A glutamate on a loop just beyond a helix marked the binding site on the target, a DUF3791 domain-containing protein from Faecalicoccus pleomorphus. The binder was an antibody Fv, with heavy (HC) and light (LC) chains each numbered sequentially.

Target sequence: MKPMDEITFIVLCIQRLALYLEISQEEVYTRFNAKKIIENFILPCFSVLKTQSWLIVQNELVALMQN

Starting design: VH: QITLKESGPTLVKPTQTLTLTCTFSGFSSSADLGRVSWIRQPPGKALEWLASINVLDDKKNNPSLKSRLTVTKDTSKNQVVLTMTNMDPVDTATYYCARPDIYNYYTGAFKVWGQGTLVTVSS VL: DIQMTQSPSSLSTSVGDRVTITCRASQGISNALAWYQQKPGKAPKLLIYAASNLQSGVASRFSGSGSGTDFTFTISSLQPEDVATYFCQQSYSTPRTFGQGTKLEIK

Structure prediction before any mutation:
């Protein structure tokens, strides 16, 4: 199995959060951009985040999306 | 294990506003309350999904009920509140709050249900 | 809204028999379907999610299959405690919609 890369992981985060929050993927991406979540959290922490359970990653992303 | 319990009036007159509260309790180890939905069941009839609210306060209402529904959340009290205006005898039903499983929420299935509360709308 | 049509509306059969209930969606819903058991005066209990996945703690005699528009729920060997009403629910889109239910009784 090929290890998951950063772009695939970002897409997966957006897809799963959209289902969790019952909002569109576009809206999730818009909120990520508003808080610079991709460049300031997902990319810098990718090596750790890819090893965590989705529940842990989800809780962190939700916290960052809140003020 | 997370449990849900509905509370509120059991008898409402036509045109009145119904307010129901869903209260959460249980062990806190890894529980994320996530999305909470309100679902009703008229006696002998199918379940009807009413509304939902997520952890970020995004809300969805069943369009068949238009703006009669308001859902809000008070995290300090572990409560979700449903308000339904202009009640009518056809709104007589058992009202449930429910949520998905924390590991399979993306499937849209409702794992955890309250016991339900029967609300009768009668003049 | 996506309409969910169940059949049969009621079923009377014997302990040990195989029970089959079907659910049809008015449009394709992929595998976004759940099955519930409901006993009188009780909240629904989730049995099957994503068309075919057995919920944790649910007996292995229950199973589900199908995708798209046609779905089947099966009890391999009916037990006395399985007397209940069974519902399907689609989760493909909002509003979530439910089948009318199948009332299962023992002869």
């Amino acid at each position: 199995m090929k290890p998951m890369d950063e772009i695939t992981f970002i897409v997966l985060c957006i897809q799963r959060l959209a289902l969790y929050l019952e909002i569109s993927q576009e809206e999730v991406y818009t909120r990520f951009n508003a808080k610079k979540i991709i460049e300031n959290f997902i990319l810098p922490c990718f090596s750790v985040l890819k090893t965590q359970s989705w529940l842990i990653v989800q809780n962190e992303l939700v916290a960052l999306m809140q003020n | 294990q997370i449990t849900l319990k509905e509370s509120g009036p059991t008898l409402v007159k036509p045109t009145q506003t119904l307010t129901l509260t869903c209260t959460f309790s249980g062990f806190s180890s890894s529980a994320d309350l996530g999305r909470v939905s309100w679902i009703r069941q008229p006696p002998g009839k199918a379940l009807e999904w009413l509304a939902s609210i997520n952890v970020l306060d995004d809300k969805k209402n069943n369009p068949s009920l238009k703006s009669r529904l308001t859902v809000t959340k008070d995290t300090s009290k572990n409560q979700v509140v449903l308000t339904m205006t202009n009640m009518d005898p056809v709104d007589t039903a058992t009202y449930y709050c429910a949520r998905p499983d924390i590991y399979n929420y993306y499937t849209g299935a409702f794992k955890v249900w309250g016991q339900g509360t029967l609300v009768t709308v009668s003049s | 809204d996506i309409q969910m049509t169940q059949s049969p509306s009621s079923l009377s059969t014997s302990v040990g028999d195989r029970v089959t209930i079907t659910c049809r969606a008015s449009q394709g819903i992929s595998n976004a379907l759940a099955w519930y058991q409901q006993k009188p005066g009780k909240a629904p209990k989730l049995l099957i999610y994503a068309a075919s996945n057995l919920q944790s703690g649910v007996a292995s005699r229950f199973s589900g299959s199908g995708s798209g528009t046609d779905f089947t729920f099966t009890i391999s060997s009916l037990q006395p405690e399985d007397v209940a009403t069974y519902f399907c629910q689609q989760s493909y889109s909002t509003p979530r919609t439910f089948g009318q239910g199948t009332k299962l009784e023992i002869k």

All structures and changes in binding were predicted by computer, and none was measured experimentally.

In the starting model, that glutamate, target E22, formed salt bridges with HC R35 and LC R96 and a hydrogen bond with HC S52. CDR-H2 lay against target Y20, L21, I23, V62, M65 and Q66 and reached R31, while CDR-H3 met target L19, Y20, W54 and Q58. Each variant was made from the incumbent, the best design up to that point.

## HC D58T with LC S93G

Combining HC D58T with LC S93G gave a predicted loss. HC D58, in CDR-H2, had packed against target I23 and formed a salt bridge with target R31, whereas LC S93, in CDR-L3, had no stable contact. The variant could not be placed confidently. The missing charge was a plausible cause, although the mutations were not separated.

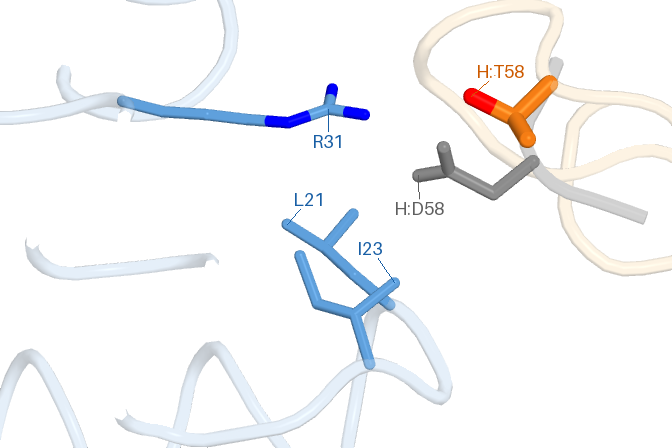
HC D58T beside target L21, I23 and R31, with the old side chain gray, the new one orange and target residues blue. Each close-up shows one of several predicted models, with close polar atoms joined by dashes; the text goes by what most predictions agree on, which may be fewer bonds.

## HC S52N with L56D

The CDR-H2 pair HC S52N and L56D also lost predicted binding. HC S52 had bonded to target E22, and HC L56 had rested on target L21, V62, M65 and Q66. No reliable pose emerged; either crowding near the glutamate or a charge on that largely nonpolar patch could have been responsible.

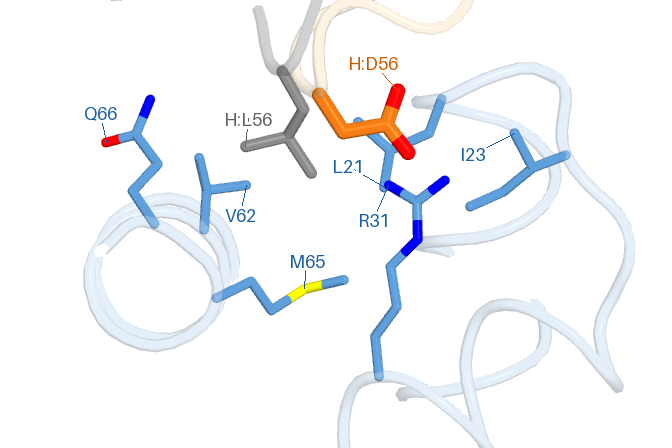
HC L56D, overlaid on the earlier pose, near target L21, V62, M65 and Q66.

## HC D58S with Y106F

A predicted loss followed HC D58S with Y106F. Serine could not keep the salt bridge to target R31, while phenylalanine removed the hydroxyl from a CDR-H3 ring that had touched target L19. With the pose uncertain, their contributions could not be distinguished.

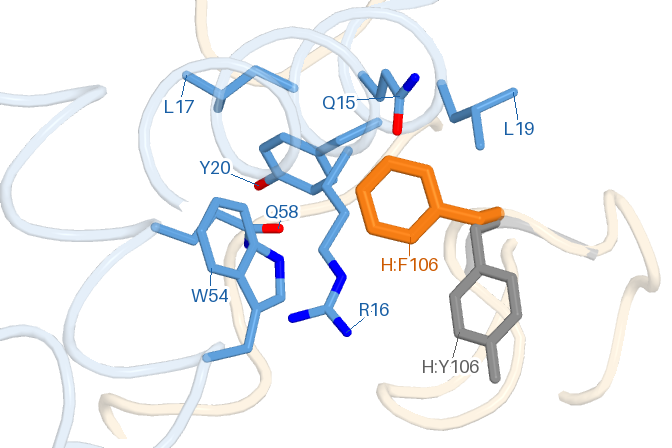
HC Y106F, overlaid on the earlier pose, near target R16, L19 and Y20.

## HC D58A with Y103F

HC D58A with Y103F produced a predicted loss and no dependable pose. HC Y103, in CDR-H3, had made no consistent contact, so suspicion fell more naturally on removal of the carboxylate facing target R31.

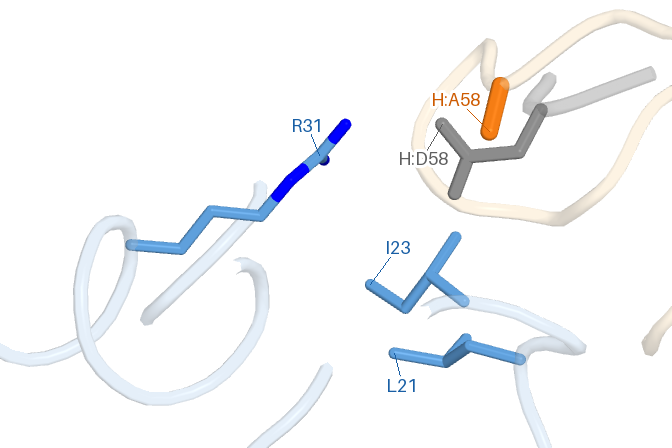
HC D58A beside target L21, I23 and R31.

## HC D58S

On its own, HC D58S was enough for a predicted loss. The complex was not confidently modelled, but the result suggested that a small, neutral hydroxyl could not replace the acid beside target I23 and R31.

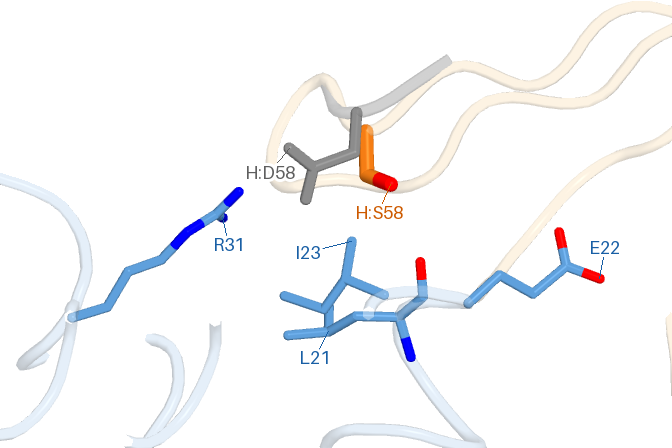
HC D58S, overlaid on the earlier pose, near target I23 and R31.

## HC D58E

HC D58E left predicted binding essentially unchanged and was not retained. Glutamate kept the salt bridge to target R31 but gave up the packing on I23. Elsewhere, HC Y106 gained contact with target R16, HC L56 lost target M65, and HC K60 lost its hydrogen bond to the target E22 backbone. Charge thus appeared to matter more than exact length at this position.

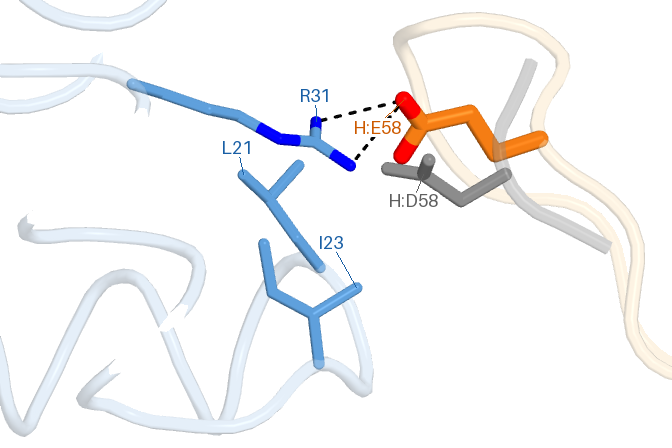
HC D58E beside target L21, I23 and R31.

## HC N54T with D58S

Pairing HC N54T with D58S led to a predicted loss, without a trustworthy pose. HC N54, in CDR-H2, had packed against target L21 and hydrogen-bonded to its backbone. Because D58S was unfavorable alone, the result said little about threonine.

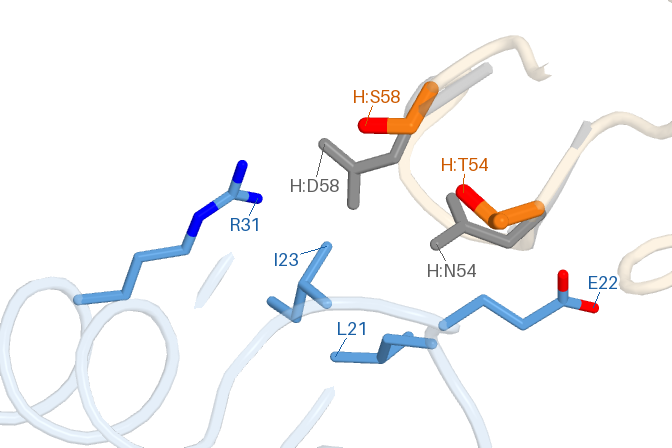
HC N54T and D58S beside target L21, E22, I23 and R31.

## HC N54L

The single mutation HC N54L registered a predicted loss. Leucine resembles asparagine in size, but its side chain cannot hydrogen-bond to the backbone of target L21. The amide therefore seemed important, although the variant's own contacts remained unresolved.

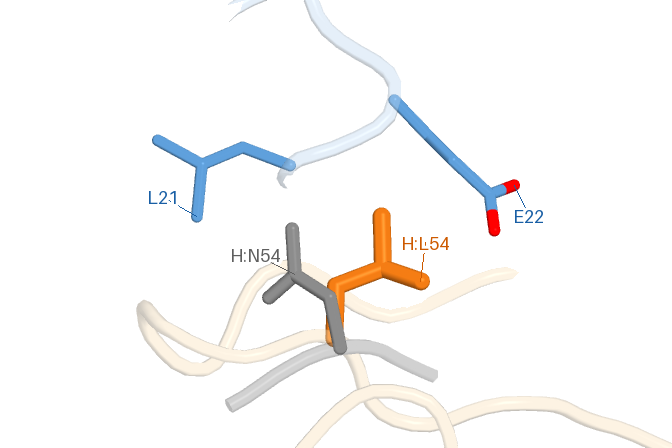
HC N54L beside target L21 and E22.

## HC L56D

Tested alone, HC L56D brought a predicted loss and an uncertain placement. Leucine had suited the hydrophobic surface of target L21, V62 and M65. Aspartate would probably have had to shed water there without a compensating positive partner.

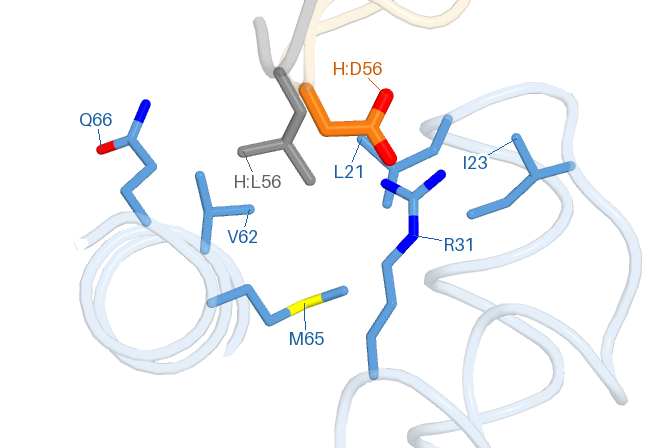
HC L56D, overlaid on the earlier pose, facing target L21, V62, M65 and Q66.

## HC Y103T

HC Y103T was neutral in the prediction, so the starting design remained the incumbent. Threonine grazed target L55, where tyrosine had held no steady contact, and packing on target Y20 passed from HC Y105 to HC Y106. The ring at HC position 103 seemed dispensable in this background.

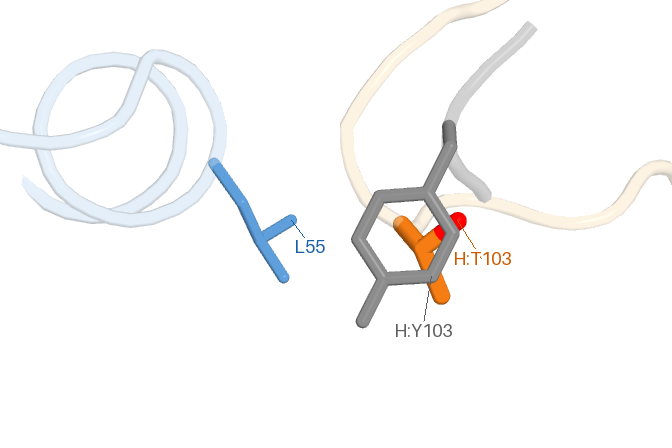
HC Y103T beside target L55.

## HC D58Q

With HC D58Q, the outcome was a predicted loss, and no convincing pose was found. Glutamine has nearly the shape of the tolerated glutamate but lacks its charge, which strengthened the inference that target R31 needed an acidic partner.

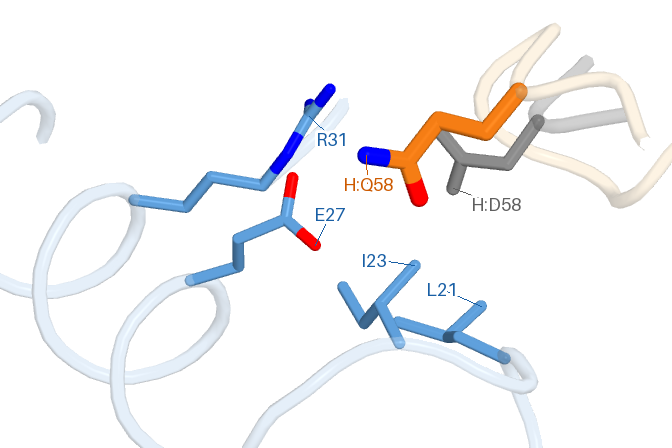
HC D58Q beside target L21, I23, E27 and R31.

## HC G108K

HC G108K yielded a predicted gain and became the incumbent. The CDR-H3 glycine had made no stable contact; lysine brushed target E22, and HC I102 newly packed against target L55. A positive charge near the glutamate or a change in loop shape may have helped, but so light a contact did not settle the cause.

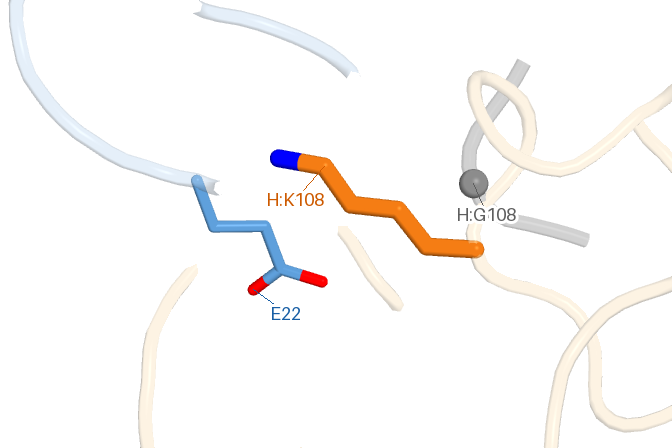
HC G108K beside target E22.

## HC R35V with N54M

HC R35V with N54M caused a large predicted loss. HC R35, in CDR-H1, had packed and formed a salt bridge with target E22, and HC N54 had bonded to the target L21 backbone. Neither nonpolar replacement could reproduce those polar interactions. The variant lacked a reliable pose, and the loss could not be apportioned.

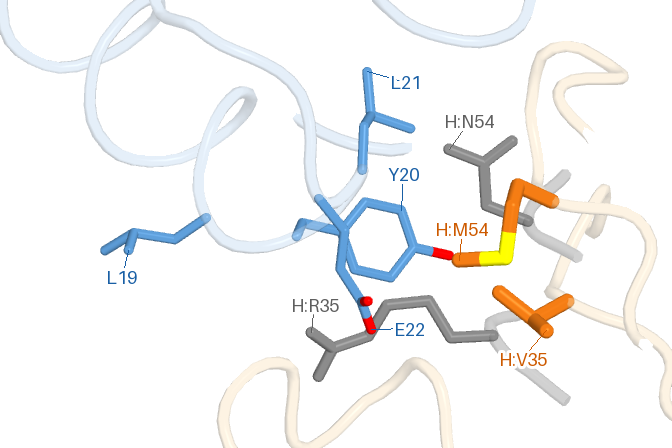
HC R35V and N54M beside target L19, Y20, L21 and E22.

## HC D58T

Introduced alone into the incumbent carrying HC K108, HC D58T gave a large predicted loss and could not be positioned with confidence. Like serine and glutamine, threonine offered target R31 no negative charge, and the added lysine evidently did not compensate.

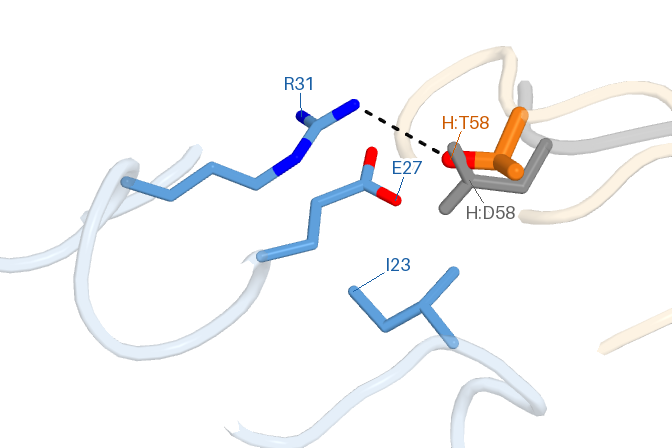
HC D58T beside target I23, E27 and R31.

## HC D32E

A predicted gain came from HC D32E, which was carried forward with HC K108. In the preceding incumbent, this CDR-H1 aspartate had only skimmed target Y20 and N59. The glutamate residue made a backbone hydrogen bond to Y20, so the longer side chain may have helped indirectly, by letting the loop settle differently.

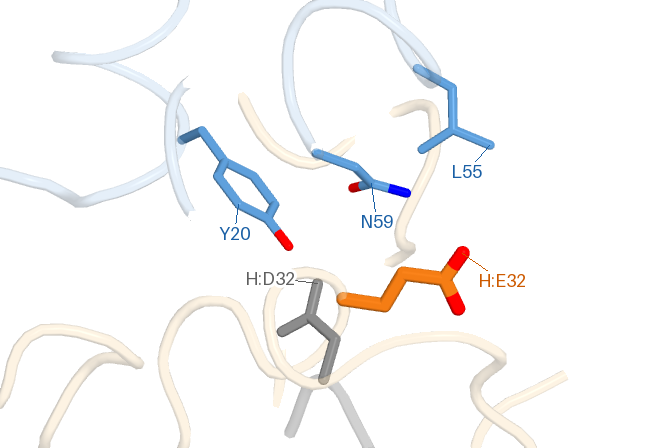
HC D32E beside target Y20, L55 and N59.

## HC V55W

HC V55W resulted in a large predicted loss. The CDR-H2 valine had fitted against target V62, whereas the tryptophan variant had no well-defined pose. The much larger indole probably could not be accommodated against that helix.

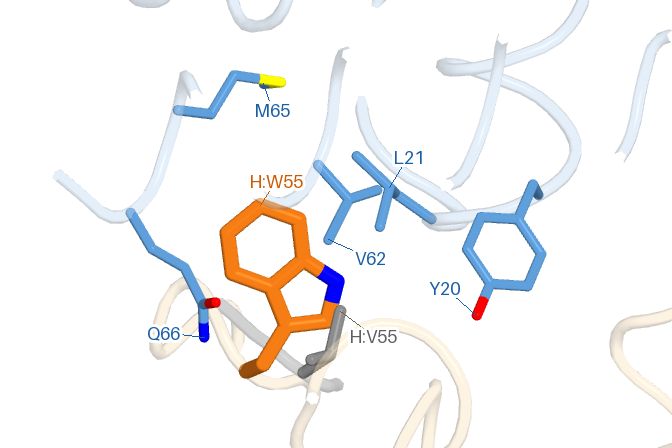
HC V55W beside target Y20, L21, V62, M65 and Q66.

## HC S29Y

For HC S29Y, in CDR-H1, the prediction was a loss. Serine and tyrosine both made only glancing contact with target N59, so the contacts did not explain the difference.

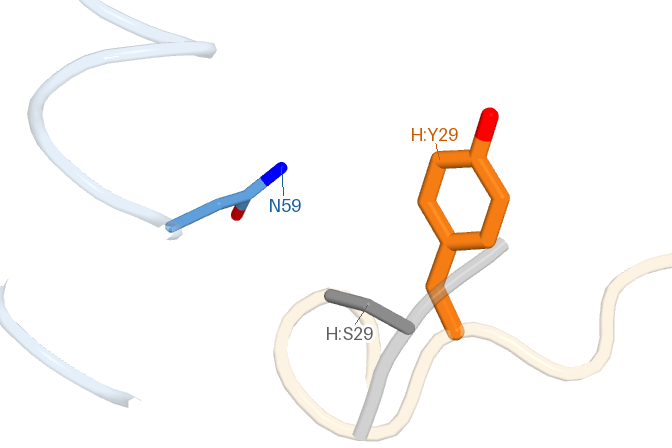
HC S29Y beside target N59.

## HC Y105F with K108N

Together, HC Y105F and K108N delivered a predicted gain, and both were kept. HC Y105 had packed on target L19 and Y20 and hydrogen-bonded to W54 and Q58; phenylalanine, lacking the hydroxyl, instead lay against target W54 and L55. Where lysine had merely brushed target E22, HC N108 packed against L19 and E22 and bonded to the L19 backbone.

CDR-H1 also rearranged its contacts. HC E32 gained a hydrogen bond to target Y20 as HC G34 lost its backbone bond there. HC R35 exchanged its bond to the target L21 backbone and its packing on E22 for equivalent contacts with Y20. A nonpolar ring on a hydrophobic surface and an amide beside exposed backbone were both plausible contributors, but neither was isolated.

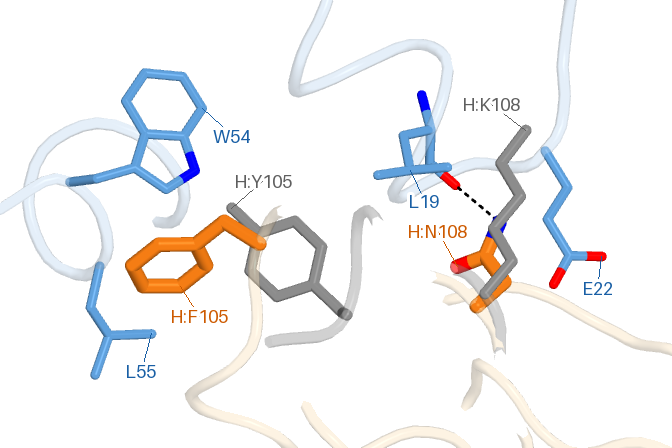
HC Y105F and K108N, with the old binder overlaid on the new pose, near target L19, E22, W54 and L55.

## The resulting interface

The best design carried HC D32E, Y105F and G108N relative to the start. It showed a large predicted gain overall, and its interface was modelled with moderate confidence.

Final design: VH: QITLKESGPTLVKPTQTLTLTCTFSGFSSSAELGRVSWIRQPPGKALEWLASINVLDDKKNNPSLKSRLTVTKDTSKNQVVLTMTNMDPVDTATYYCARPDIYNFYTNAFKVWGQGTLVTVSS VL: DIQMTQSPSSLSTSVGDRVTITCRASQGISNALAWYQQKPGKAPKLLIYAASNLQSGVASRFSGSGSGTDFTFTISSLQPEDVATYFCQQSYSTPRTFGQGTKLEIK

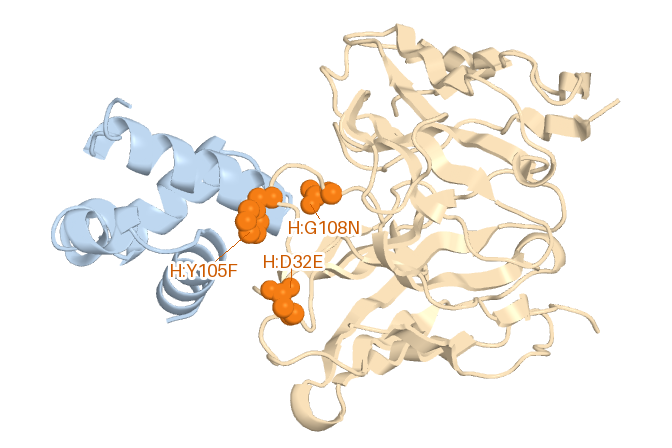
The final complex, with the target pale blue, the binder pale orange and side chains differing from the start as orange spheres.

The predictions favored a binder that met target L19 to E22 with polar groups. HC N108, R35 and N54 bonded to the backbones of target L19, Y20 and L21, respectively, and HC E32 also bonded to Y20. HC K60 held the backbone of target E22, while LC R96 paired with its charge. Around this core, the favored design placed nonpolar side chains on the helices: a compact HC V55 against target Y20, HC L56 on target L21, V62 and M65, and HC F105 on target W54 and L55, although F105 and N108 were supported only as a pair.

The most thoroughly tested preference was for an acid, aspartate or glutamate, at HC position 58 opposite target R31. On the HC, the predictions argued against neutralizing that acid, replacing the amide at 54 with a nonpolar group, putting aspartate at 56, or adding a bulky aromatic ring at 55 or 29.